Client: The target is a NUDIX domain-containing protein from Alkalicoccobacillus: MSSSFRVRAGAFIIQDDAILLIKYQDESGFHYNLPGGGIHFEESLDEALKRELKEEASVDVIVGGLAFVYEYLPHLNESRYGDCPSLQFIFKCRIMDDQKPELPANPDPYQIGVVWMPLCQLSQIKLYPNLSTHLIIHAKTPKYIPYIKEQDIQ

The starting nanobody is: DVQLVESGGGLVQAGGSLRLSCAASGFTFSSYLMYWGRQAPGKGREWVSGVGPKGSNTAYASSVKGRFTISRDNAKNTLYLQMNNLKPEDTALYYCARADGPSPSLSDFYWGQGTQVTVSS

Consultant: All structures and binding changes discussed here are computed predictions, and none is confirmed by measurement.

Client: What does P104→Y, in the binder's CDR3, do?

Consultant: Predicted binding is essentially unchanged, so the starting design remains the parent. Proline only grazes target Y24 and D108, whereas tyrosine rests against target Y24, D26 and Y110 and hydrogen-bonds to D26. However, binder G50 and V51 lose their backbone hydrogen bonds to target Y110, which may offset the new contacts.

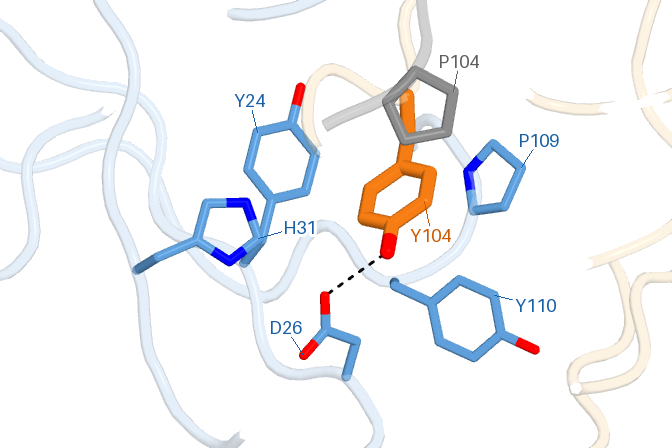
P104→Y, with the old side chain gray, the new one orange, and target Y24, D26, H31, P109 and Y110 blue. These views use one predicted model apiece and draw its polar contacts as dashes; the text counts only contacts that most of the models share.

Client: And Y110→W, at the binder's own position 110 in CDR3?

Consultant: It is predicted to be tolerated, without a gain, and is not kept. The tyrosine has no lasting target contact. The larger tryptophan reaches target M1 and C84, but those contacts apparently add little.

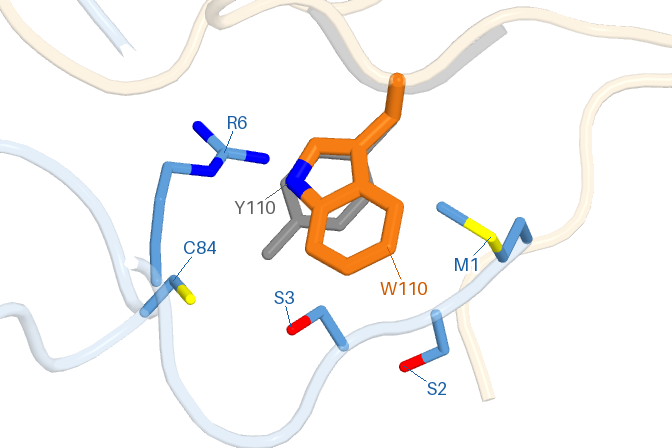
Binder Y110→W beside target M1, S2, S3, R6 and C84.

Client: What about P104→S?

Consultant: This variant performs about like the parent in silico, so the parent stays. Serine trades proline's faint contacts for faint ones with target R8 and N33. Neighbouring binder residues gain some packing, including P102 against target H31, to no clear effect.

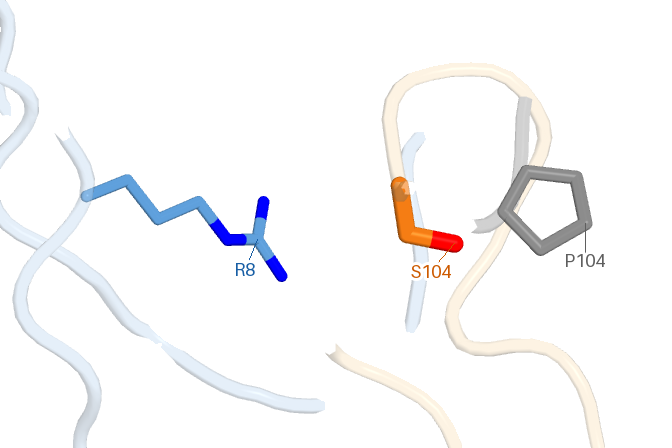
P104→S shown with target R8.

Client: How does S103→F, next door in CDR3, fare?

Consultant: There is no clear predicted gain or loss, and it is set aside. Serine touches target Y24 and hydrogen-bonds to target H31 and N33. Phenylalanine cannot make those bonds but lies against target R8, Y81, Y128 and P129, so packing may compensate for them.

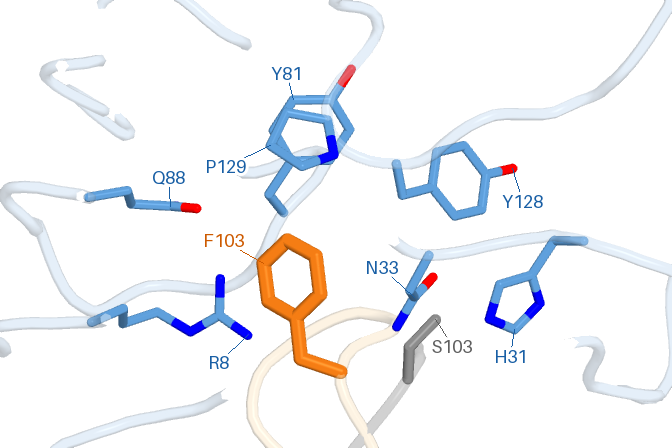
S103→F among target R8, H31, N33, Y81, Y128 and P129.

Client: And S103→G?

Consultant: Predicted binding is reduced, so serine stays. Glycine gives up serine's hydrogen bonds and merely brushes target N33, while binder D100 and D108 lose their salt bridges to target R6. Unlike phenylalanine, it offers no replacement packing, and it may also loosen the loop.

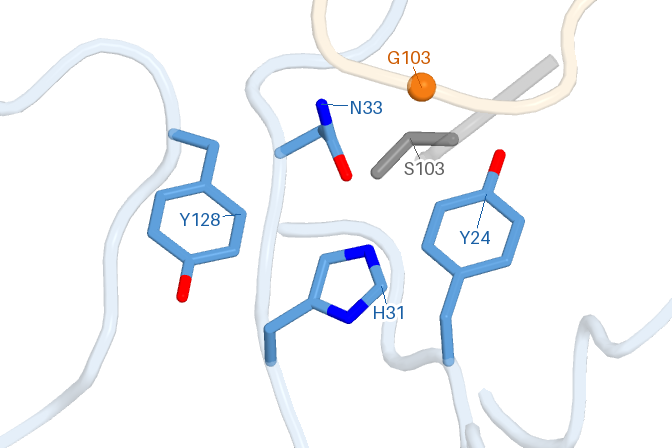
S103→G with target Y24, H31, N33 and Y128.

Client: What happens with D100→Y in CDR3?

Consultant: It is predicted to improve binding, and this variant becomes the parent. Aspartate forms a salt bridge with target R6, touches G82 and hydrogen-bonds to the backbone of D83 and C84. Tyrosine only skims target Y81, G82 and D83. Elsewhere, binder Y35 gains a hydrogen bond to target D108 and binder W47 one to target N106, while binder N57 and P102 lose packing. The local contacts do not explain the gain.

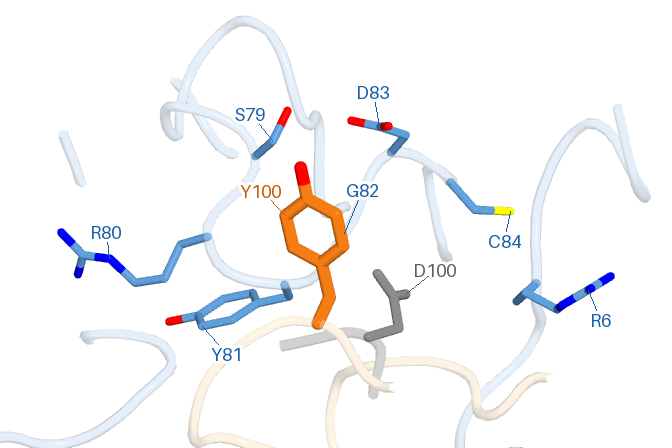
D100→Y near target R6, Y81, G82, D83 and C84.

Client: On that parent, what does the CDR3 mutation P102→T do?

Consultant: It underperforms in silico and is dropped. Proline has no persistent target contact in this parent, and threonine scarcely reaches target R80. Hydrogen bonds disappear between binder Y32 and target D83, and between binder Y35 and target D108. The effect may be indirect, with a polar residue in proline's place altering how the loop sits.

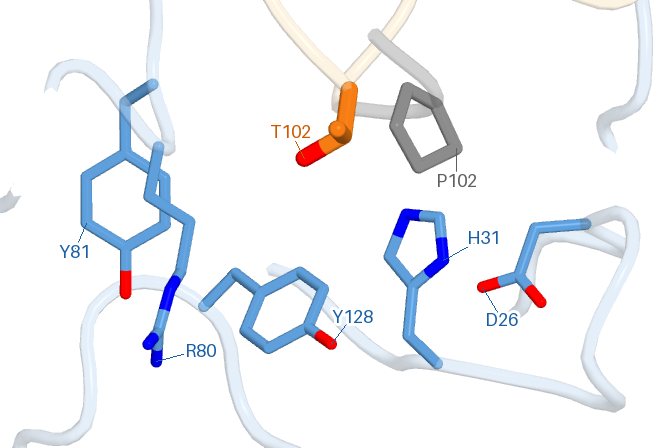
P102→T with target D26, H31, R80, Y81 and Y128.

Client: And Y100→F, removing the hydroxyl?

Consultant: Predicted binding is about the same, and tyrosine is retained. Where tyrosine makes only glancing contacts, phenylalanine settles against target R6 and C84, while binder D108 loses its packing against R6. The hydroxyl appears dispensable.

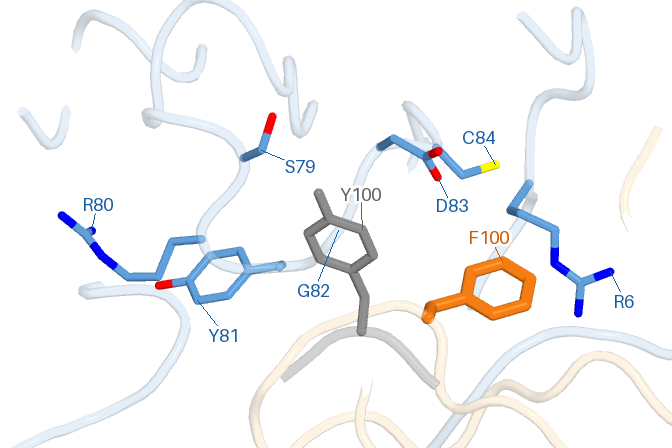
Y100→F near target R6, Y81, G82, D83 and C84.

Client: What about G50→Y, in the binder's CDR2?

Consultant: That brings a large predicted loss, and it is rejected. Glycine's backbone hydrogen-bonds to target Y110. The variant cannot be placed reliably on the target, so its contacts are unknown, though a bulky ring may simply not fit.

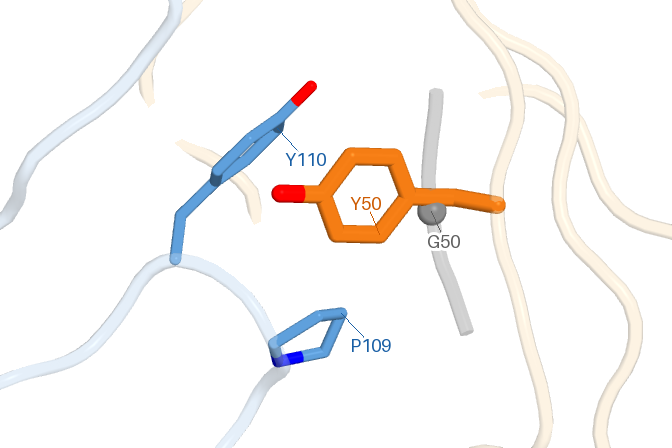
G50→Y with target P109 and Y110.

Client: And G50→V?

Consultant: It too is predicted to be severely damaging, so glycine stays. Valine presses against target P109 and Y110 without making the backbone hydrogen bond, and binder Y35 loses contact with target D108 and Y110. Together, these mutations suggest there is little room for a side chain here.

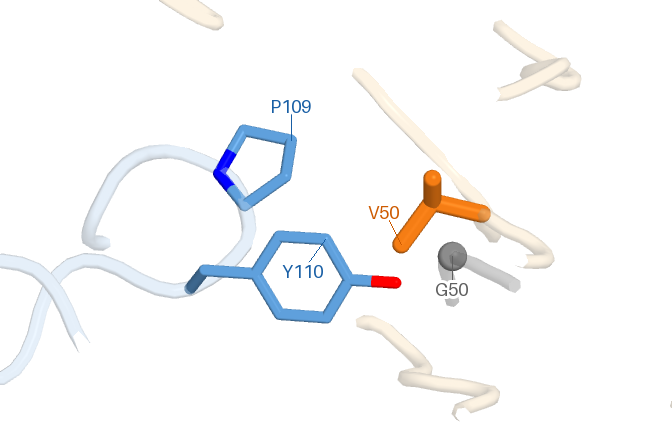
G50→V with target P109 and Y110.

Client: Back in CDR3, how does L106→I do?

Consultant: It is predicted to impair binding and is not kept. Leucine lies against target Y81, with its backbone hydrogen-bonded to target R8. Isoleucine only grazes target D108, and the binder shifts on the target, separating binder Y35 from that aspartate. Branching closer to the backbone may suit this loop poorly.

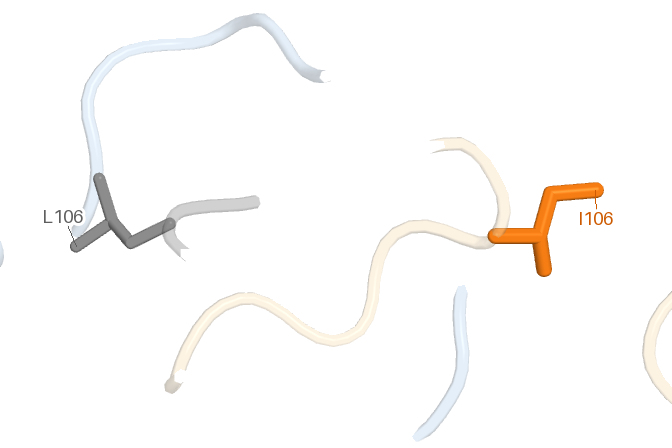
L106→I, with the old binder laid onto the new pose and no target residue near enough to draw.

Client: What does P104→Y do on the parent carrying Y100?

Consultant: Here predicted binding is improved, making this variant the new parent. Proline contacts only target Y24. Tyrosine nestles against target Y24, H31, D108 and Y110, hydrogen-bonds to D26, and bonds through its backbone to Y24. Binder P102 also regains target Y81 and Y128. This time the CDR2 backbone bonds to target Y110 are not lost, which may be why the same mutation fares differently alongside Y100.

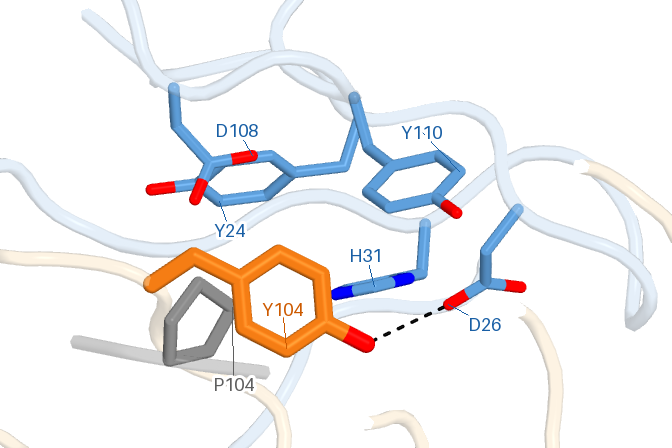
P104→Y among target Y24, D26, H31, D108 and Y110.

Client: And Y35→L, in the binder's CDR1?

Consultant: It outperforms the parent in silico and is carried forward. Tyrosine hydrogen-bonds to target D108 and lies along D108, P109 and Y110, whereas leucine touches only P109. Meanwhile, binder Y32 gains packing against target G82 and D83 and a hydrogen bond to the D83 backbone. A smaller hydrophobic side chain may suit the target's proline while letting CDR1 settle closer.

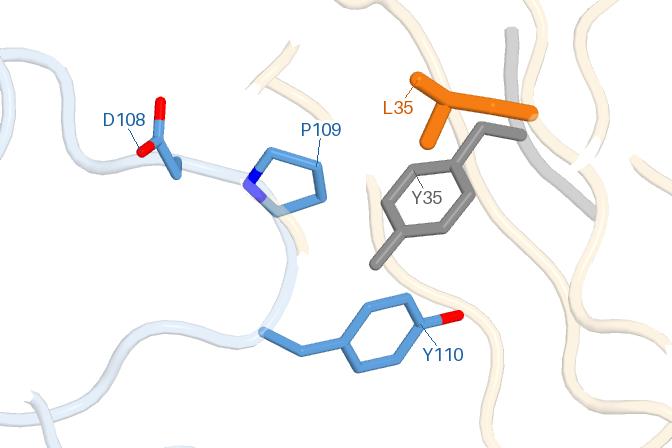
Y35→L beside target D108, P109 and Y110.

Client: What comes of S56→H in CDR2?

Consultant: Predicted binding is effectively unchanged, and serine stays. Histidine keeps the backbone hydrogen bond to target E27 but lacks serine's side-chain bond and packing there. That suggests those side-chain contacts contribute little.

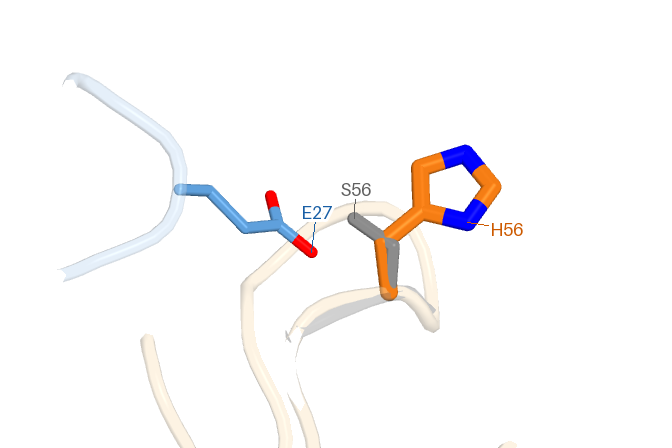
S56→H with target E27.

Client: And P102→I in CDR3?

Consultant: It is predicted to be tolerated, with no advantage, so the parent stands. Like proline in this parent, isoleucine meets target H31, Y81 and Y128 and hydrogen-bonds to H31 through its backbone. A nonpolar side chain may suit these aromatic neighbours better than threonine does, although the two mutations have different parents.

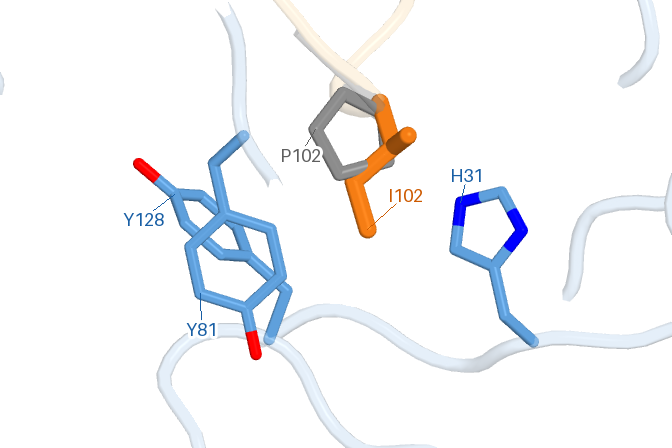
P102→I with target H31, Y81 and Y128.

Client: Which variant ranks highest overall?

Consultant: The one combining Y35→L, D100→Y and P104→Y. It far outperforms the starting design in silico, and its interface is predicted with confidence: DVQLVESGGGLVQAGGSLRLSCAASGFTFSSYLMLWGRQAPGKGREWVSGVGPKGSNTAYASSVKGRFTISRDNAKNTLYLQMNNLKPEDTALYYCARAYGPSYSLSDFYWGQGTQVTVSS

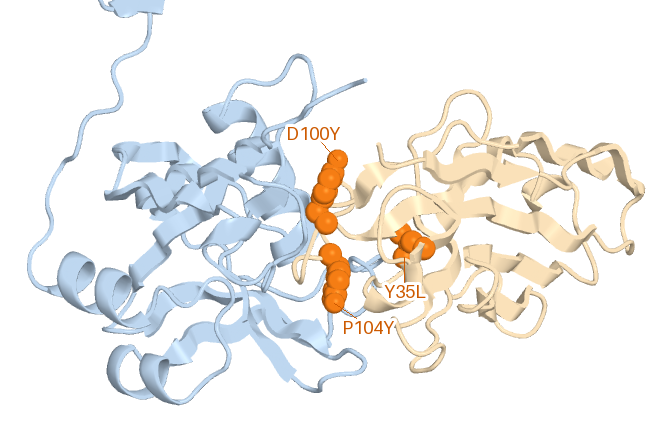
The final complex, with the target pale blue, the binder pale orange and the side chains that differ from the start as orange spheres.

Client: So what does this target want from a binder?

Consultant: The predictions favor an aromatic residue at binder position 100, either tyrosine or phenylalanine. Alongside Y100, they favor tyrosine at 104, which packs among the target's aromatic residues and hydrogen-bonds to target D26. Against target P109 and Y110, they prefer leucine over tyrosine at binder 35, and glycine at 50.

The modelled interface also rests on charge pairs: binder R98 with target D83, and binder D108 with target R6 and R8. Binder S105 and S107 hydrogen-bond to target E52, and the CDR2 backbone holds target E27, though no variant isolates these contributions.

There is some latitude at binder 56 (serine or histidine), 102 (proline or isoleucine) and 103 (serine or phenylalanine). The predictions argue against threonine at 102, glycine at 103, isoleucine at 106 and, most strongly, added bulk at 50.